# Fitting a helical minibinder to a Rhodospirillales cAMP-binding protein

The binder covered a largely hydrophobic surface on a cAMP-binding protein from Rhodospirillales: one face of a long helix, together with neighboring strands and shorter helices. All structures and binding effects described here came from a model, and none was measured in an experiment.

Target sequence: MSDTAGTPGLQRVFPRGTVIFKEGDTGHEAYLLQQGTVRIFKTTAGRKITIGRVWPFQVFGEMALLDDSPRMATALVDDDATCLVLTKEAIRTMMDQAPPGLNTLIQSLLATIRELGDDLADARSSLADHGVE

Starting binder, 89 residues: MSVFEEAQEFLQDQAEQAKKVLNDFEYIELLILDGLVMELAKLADEISEFVSKEDMEEFKKEFAKALKKNDFKGIVKLFKNLFKKVKNQ

Co-folded model of the target and the binder:
Amino acid sequence: MSDTAGTPGLQRVFPRGTVIFKEGDTGHEAYLLQQGTVRIFKTTAGRKITIGRVWPFQVFGEMALLDDSPRMATALVDDDATCLVLTKEAIRTMMDQAPPGLNTLIQSLLATIRELGDDLADARSSLADHGVE
Amino acid sequence: MSVFEEAQEFLQDQAEQAKKVLNDFEYIELLILDGLVMELAKLADEISEFVSKEDMEEFKKEFAKALKKNDFKGIVKLFKNLFKKVKNQ
């Protein structure tokens, strides 16, 4: 029986104020935002720092599934959101069917994002120590 | 215009056109790649306060060229070079 209207794992609605996932959690799903807005933030030194926003037709939460890392940030719904839910199995199936080298490219991008994130953190620590500006 | 906003505009238009010819798997794969490029763009915007205006403008110009060519290896190199300027200070 095919029941696309009743398949909860394909589409999910999140009311504003919902926390879809929290920084540090184990990731089980990624999301393709179809409507609404989602805010991405981290807690640093006890403060919440908004590091980005997700608009419709963007994927978020994928990094935790692509390399089995903990969630890098908290995802909070700003406007009622409709998402396509991408399970770890669905992503694995897509990667198994992907053109040669796509997985290598994705791993290269992930590694680069993490490396540069560390570099940014280092730069901010150095600035704070020197009191410049 | 921020690096994030420029990337978002270009990638969203590219993805809209690609949806017309890509199957669902290929389309979601493209959106995942676009999402990773968008994460890099956020990092570039955040590091911009440590980089000269001249270097930032040159970076944006080269990034736009790499996006048009779908040169993801070139994109990785451009971002690493941008951040290397900060590390060397």

Binder helix 2 supplied most of the interface, reaching from target L32, V59 and M94 to target R124 and L127. Binder helix 4 lay against the long target helix between L105 and D119, while helix 1 touched target W55. In each round, a script made substitutions in the best design so far.

## Helix 2 along the long target helix

Round 1 tried E29G+L36S. Binder E29 had rested against target A98 and L102, and L36 against target I106, L109 and I113. The pair was predicted to be very harmful and was dropped. G29 only grazed the target, and S36 kept just L109. Serine probably left a hydrophobic hollow unfilled, while glycine may have loosened the helix.

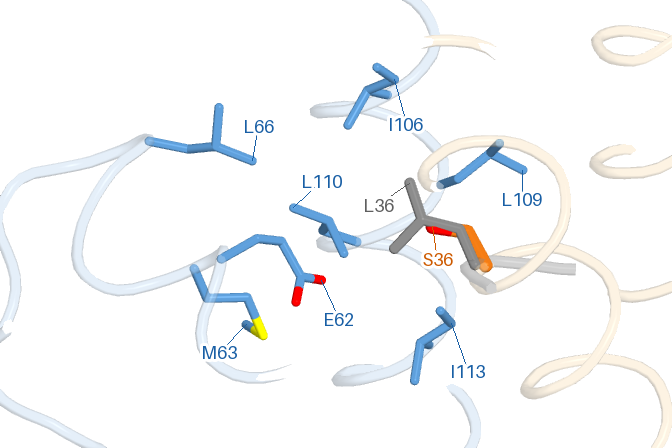
L36S near target E62, M63, L66, I106, L109, L110 and I113, with the old side chain gray, the new one orange and target residues blue. Throughout, dashed lines are the polar contacts of just the one model drawn; a bond that most other predictions lack is treated as absent in the text.

Round 2 made M38V+E46Q+F50M. Binder M38 had brushed target Q58, E46 had touched target L120 and formed a salt bridge with R124, and F50 had covered target A123, R124 and L127. The set was predicted to be harmless, but offered no gain and was not kept. V38 had no lasting contact, Q46 hydrogen-bonded to R124, and M50 lay against L120 and A123. This end of the helix apparently tolerated replacements of broadly similar chemistry.

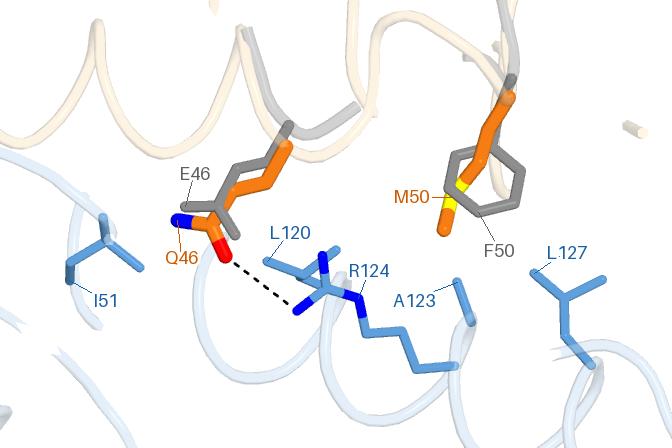
E46Q and F50M beside target I51, L120, A123, R124 and L127.

In round 3, L31Q+L43Q replaced binder L31, which touched target L32, and binder L43, which touched target I113, L116 and G117. By the model, binding became far less likely. Q31 merely skimmed target F57 and V59, Q43 kept only L116, and binder E46 lost its packing against target L120 and R124. Burying an amide without hydrogen-bond partners is costly, which may explain the result.

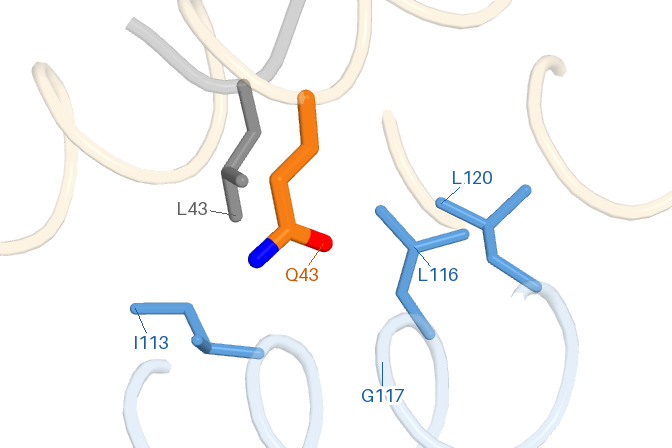
L43Q among target I113, L116, G117 and L120.

Round 4 tested L31V+L40M+F79Y. Binder L31 had contacted target L32, L40 had met target T112 and I113, and F79 had lightly touched target L116. The combination was predicted to be strongly harmful. V31 retained its partner and Y79 settled against L116, but M40 and binder K80 both lost T112. These modest shifts did not readily explain so large a drop.

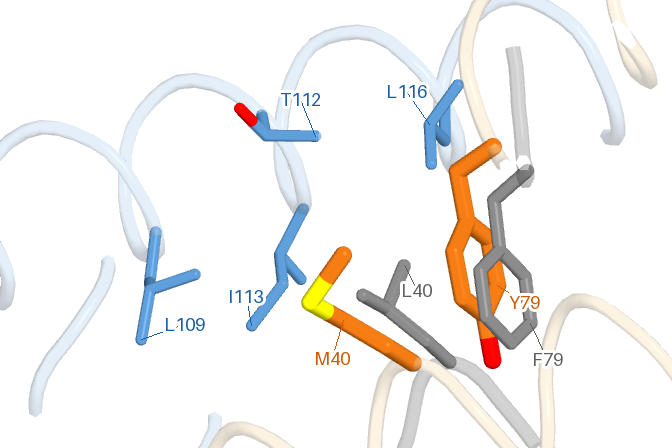
L40M and F79Y near target L109, T112, I113 and L116.

Round 5 introduced L33E+L43G+F50Y. Binder L33 had leaned on target L102 and L105, L43 on target I113, L116 and G117, and F50 on target A123, R124 and L127. The variant was much less likely to bind, by the model, which could not place it reliably. A charge facing leucines and a missing side chain at position 43 were both plausible causes.

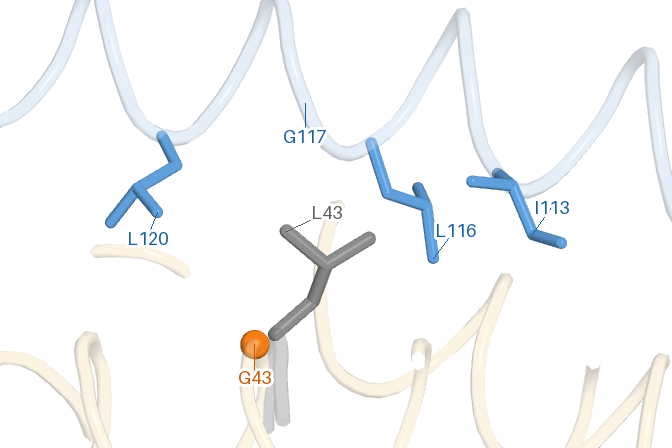
L43G laid onto the earlier design's pose, with target I113, L116, G117 and L120.

Round 6 brought I32S+F72K, where binder I32 had touched target V59 and F72 had touched target L105. The predicted harm was large, and no dependable binding geometry emerged. Trading two hydrophobic groups for a hydroxyl and a charge probably made this face less favorable to bury.

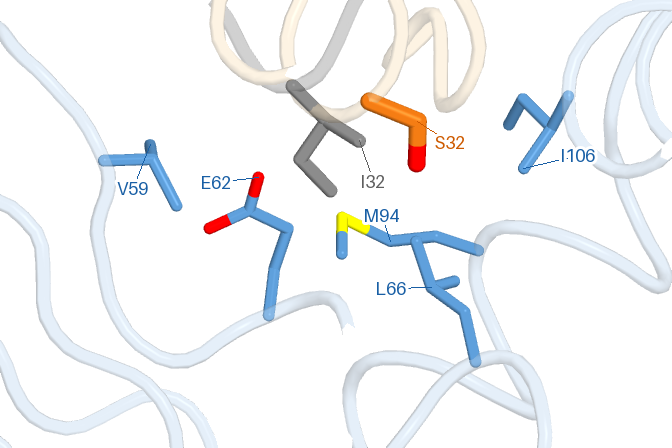
I32S laid onto the earlier design's pose, with target V59, E62, L66, M94 and I106.

Round 7 paired F4Y+L36W. Binder F4 had sat against target W55, and L36 among target I106, L109 and I113. By the model, this design was far less likely to bind, and its placement was uncertain. Tryptophan may have been too bulky for a site that serine had underfilled, although neither substitution was tested alone.

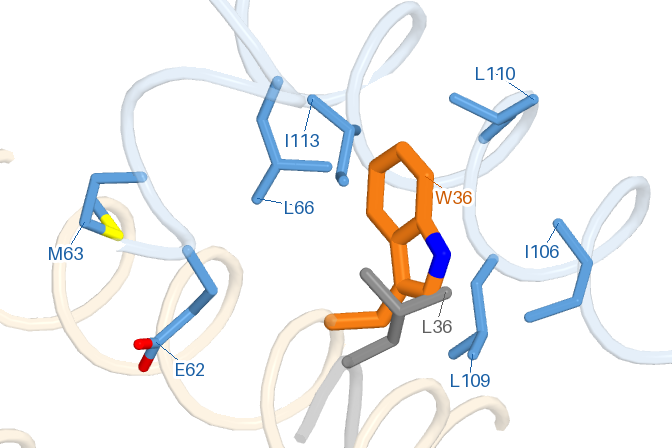
L36W among target E62, M63, L66, I106, L109, L110 and I113.

Round 8 applied I32T+L43E, changing the binder's contacts with target V59 and with target I113, L116 and G117, respectively. The pair was predicted to be severely harmful, leaving no trustworthy arrangement to inspect. A carboxylate facing the nonpolar middle of the target helix seemed a likely liability, and threonine's polarity may have added to it.

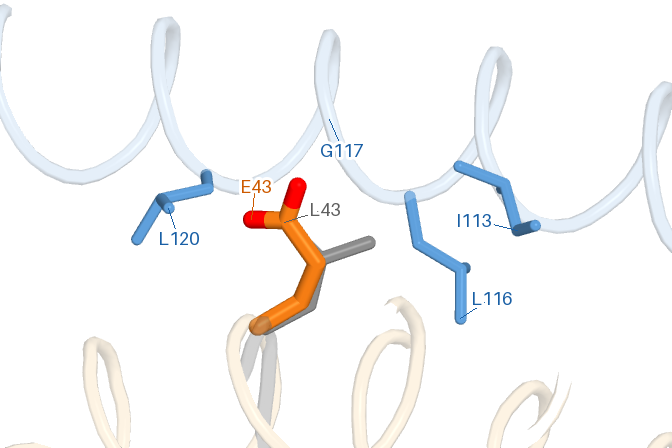
L43E laid onto the earlier design's pose, with target I113, L116, G117 and L120.

## The polar flank and hydrophobic face of helix 2

Round 9 made G35S+E46D, still on the starting design. Binder G35 had lacked a consistent partner, while E46 had touched target L120 and paired with R124. The substitutions were predicted to be helpful, and both were carried forward. S35 hydrogen-bonded to target E62, whereas the shorter D46 kept L120 but lost the salt bridge in this structure. The new hydrogen bond, perhaps aided by removing a flexible glycine from the helix, offered a plausible explanation, but the two effects were not separated.

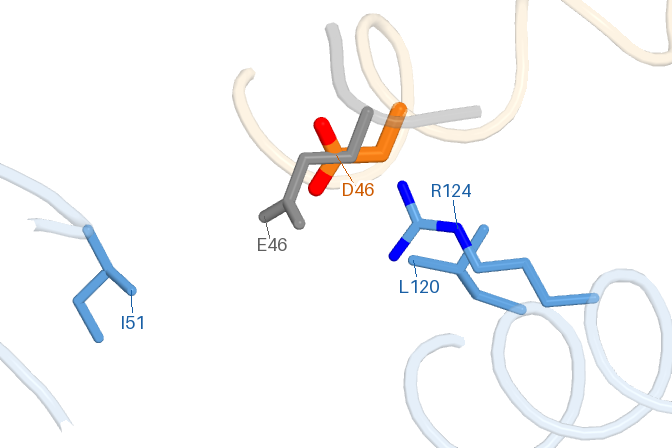
E46D beside target I51, L120 and R124.

Round 10 tried L43T+F83V on that new background. Binder L43 had contacted target I113 and L116, and F83 had shared L116. Binding was much less likely, by the model. T43 lost I113, although V83 still reached L116 and also met target D119. Both replacements were smaller and beta-branched, so they may have filled the interface poorly and destabilized their helices.

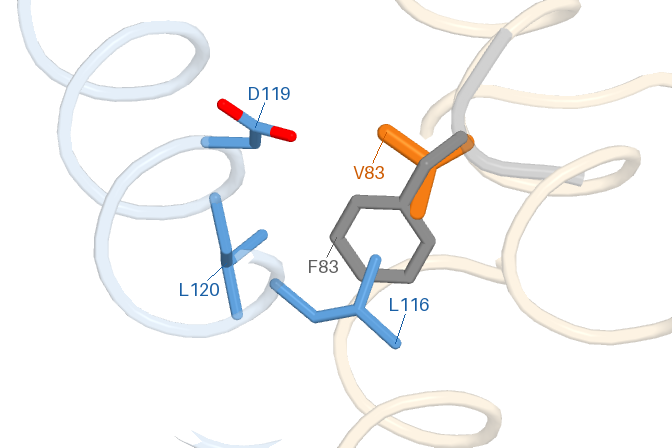
F83V near target L116, D119 and L120.

In round 11, E39Q+D46L replaced two binder acids: E39, then against target M63 and I113, and D46, against target L120. The pair was predicted to be harmful, though less so than the previous one. Q39 kept only M63, and L46 stayed on L120. Losing the I113 contact, or the negative charge near target R124, could have contributed.

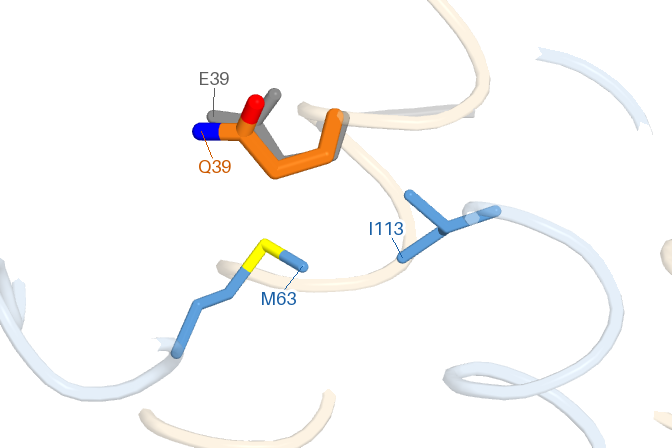
E39Q beside target M63 and I113.

Round 12 combined I32T+L36T+K42R. Binder I32 had loosely bordered target V59, E62, L66 and I106. Binder L36 had nestled among target M63, L66, I106, L109, L110 and I113, and K42 had touched target I51. The set was predicted to be very harmful, and the complex could not be modelled with confidence. As with serine earlier, a small polar side chain at position 36 probably suited its oily surroundings poorly.

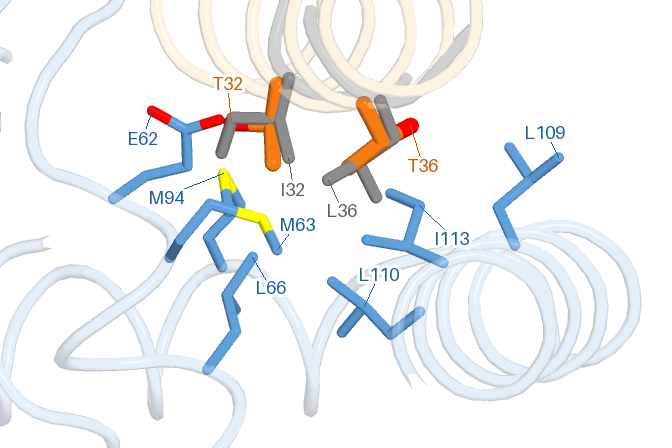
L36T and I32T with target E62, M63, L66, M94, L109, L110 and I113.

## The two ends of helix 2

Round 13 tested I32V+F50N, altering the loosely seated binder I32 and the ring that covered target A123, R124 and L127. The variant was less likely to bind, by the model. V32 fitted against target V59, E62 and M94, but N50 made no sustained contact, and binder K87 lost its packing against target D119. Since methionine had been tolerated at position 50, the loss of hydrophobic cover there seemed the likelier cause.

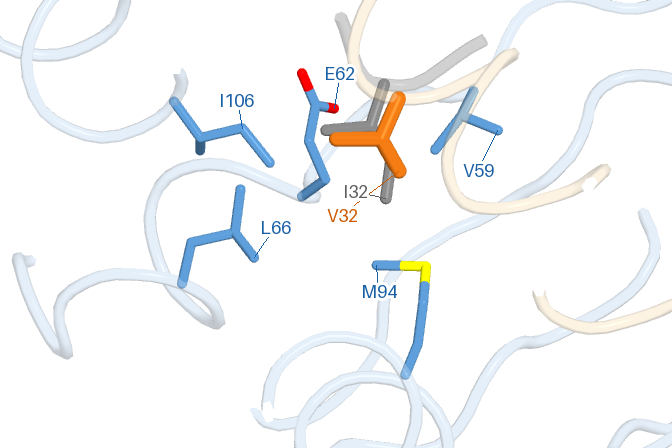
I32V among target V59, E62, L66, M94 and I106.

Round 14 introduced F25I+I28E+F50W. Binder F25 and I28 had shared target P8 and M94, with I28 also reaching target L86, while F50 had lain over target A123, R124 and L127. The predicted effect was strongly harmful, with no reliable docking position. Glutamate in a nonpolar patch was one suspect, but the altered shapes at positions 25 and 50 could also have mattered.

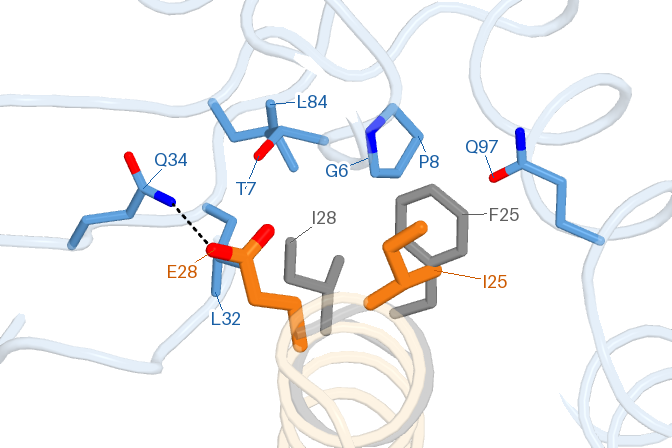
I28E and F25I near target G6, T7, P8, L32, Q34, L84 and Q97.

## Helices 1 and 4

Round 15 tried Q8K+K87M. Binder Q8 had grazed target W55 and Q58, and K87 had formed a salt bridge with target D119. By the model, binding was about as likely as before, so the round 9 design stayed. K8 rested on W55, and M87 touched D119 without the charge pairing. That salt bridge may have been worth little, or the W55 contact may have offset its loss.

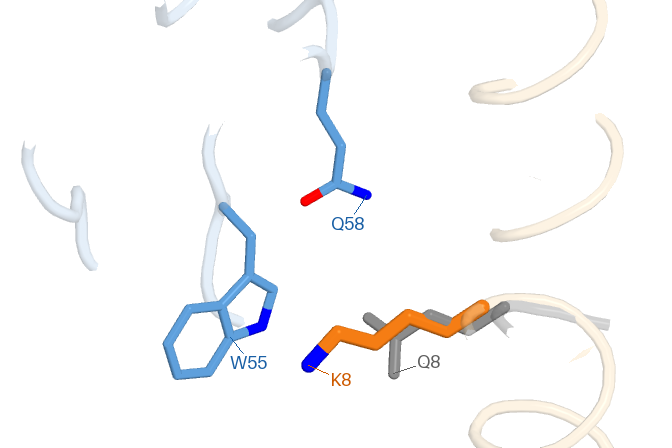
Q8K beside target W55 and Q58.

Round 16 made L33V+V76I+F83W. Binder L33 had touched target L102, L105 and I106, V76 had touched target T112, and F83 had touched target L116. The trio was predicted to be helpful and became part of the best design so far. V33 kept only I106, but I76 spread across target S108, L109 and T112. W83 covered target L116, D119 and L120 and hydrogen-bonded to D119.

Elsewhere, binder E49 gained a salt bridge with target R124, while binder L43, I47 and K80 each lost some packing. Tryptophan's broad ring and NH donor plausibly suited a patch of leucines beside an aspartate, though no single substitution could be credited.

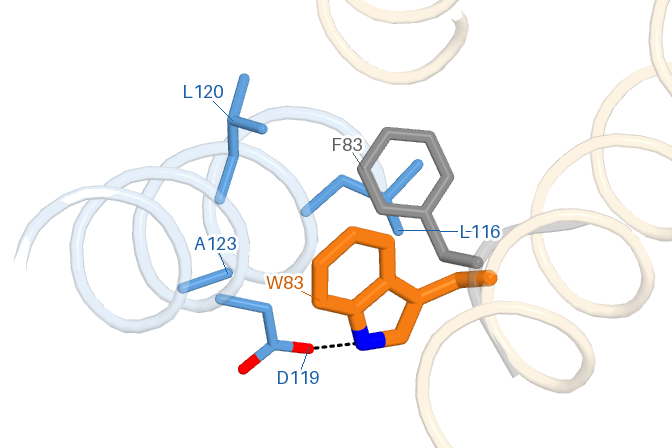
F83W against target L116, D119, L120 and A123.

## Around target E62 and R124

Round 17 applied F4E+E39K. By then, binder F4 had no persistent target contact, and E39 lay against target I113. The design was more likely to bind, by the model, and both substitutions were kept. E4 remained unengaged, while K39 touched target M63 and I113 and formed a salt bridge with target E62. Lysine probably fitted because its hydrocarbon stem covered nonpolar residues while its tip reached the acid. An indirect contribution from E4 could not be excluded.

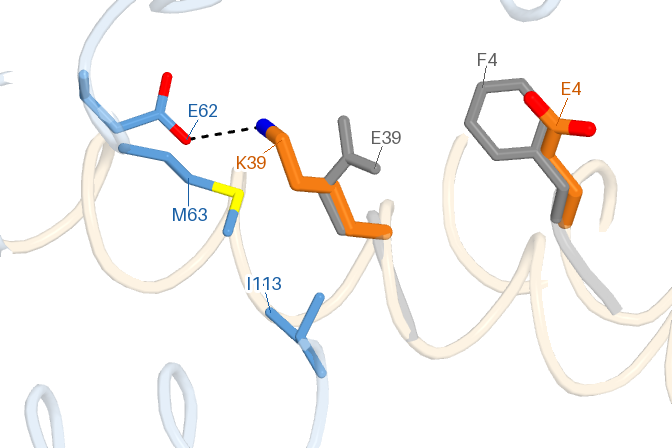
E39K and F4E, shown with target E62, M63 and I113.

Round 18 tested L31F+D46Q. Binder L31 had contacted target L32 and V59, and D46 had touched target L120 and, in this background, formed a salt bridge with R124. The pair was predicted to be very harmful and was discarded. F31 exchanged V59 for target F57, Q46 held R124 by a hydrogen bond instead, and binder F25 lost target M94. Glutamine at position 46 had been tolerated in round 2, which pointed toward the larger ring at 31, although the backgrounds differed.

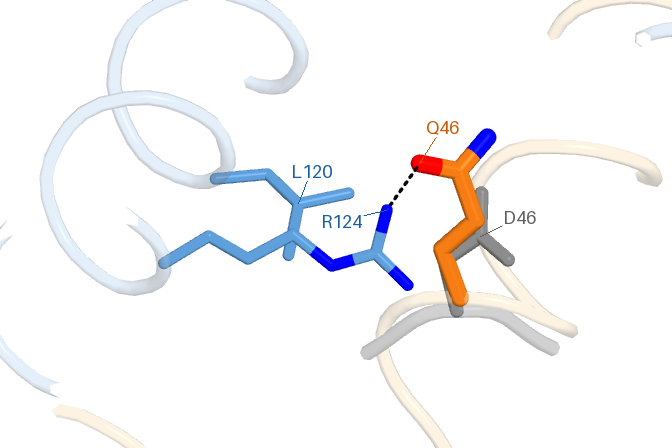
D46Q beside target L120 and R124.

## What this surface asked of a binder

The overall best design came from round 17 and carried F4E+L33V+G35S+E39K+E46D+V76I+F83W. By the model, it was far more likely to bind than the starting design, and its interface was predicted with confidence.

Final binder sequence: MSVEEEAQEFLQDQAEQAKKVLNDFEYIELLIVDSLVMKLAKLADDISEFVSKEDMEEFKKEFAKALKKNDFKGIIKLFKNLWKKVKNQ

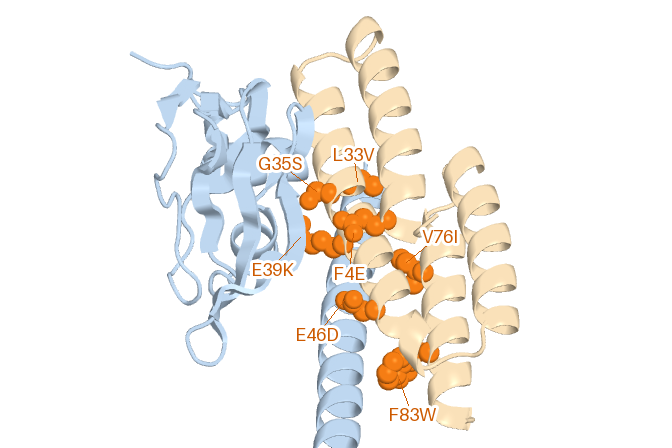
The final complex, with the target pale blue, the binder pale orange and side chains that differ from the start as orange spheres.

The predictions favored a hydrophobic stripe along binder helix 2. F25 and I28 covered target P8 and M94, L31 met target L32 and V59, and L36, L40 and L43 followed the target helix from I106 to I113. Position 50 appeared to need a sizeable nonpolar side chain, such as phenylalanine or methionine. On helix 4, the favored design kept F72 and F79 against target L105 and L116, with the larger I76 and W83 extending the cover.

Alongside that stripe, the predictions favored matched polar partners: binder S35 and K39 for target E62, binder W83 for target D119, and binder D46 and E49 for target R124. They disfavored designs with polar or charged replacements at binder positions 28, 31, 32, 33, 36, 43 or 72, and those that changed the size of the leucines at 31, 36 or 43. Because substitutions always came in groups, the warnings that recurred at 31, 32, 36 and 43 were the best supported.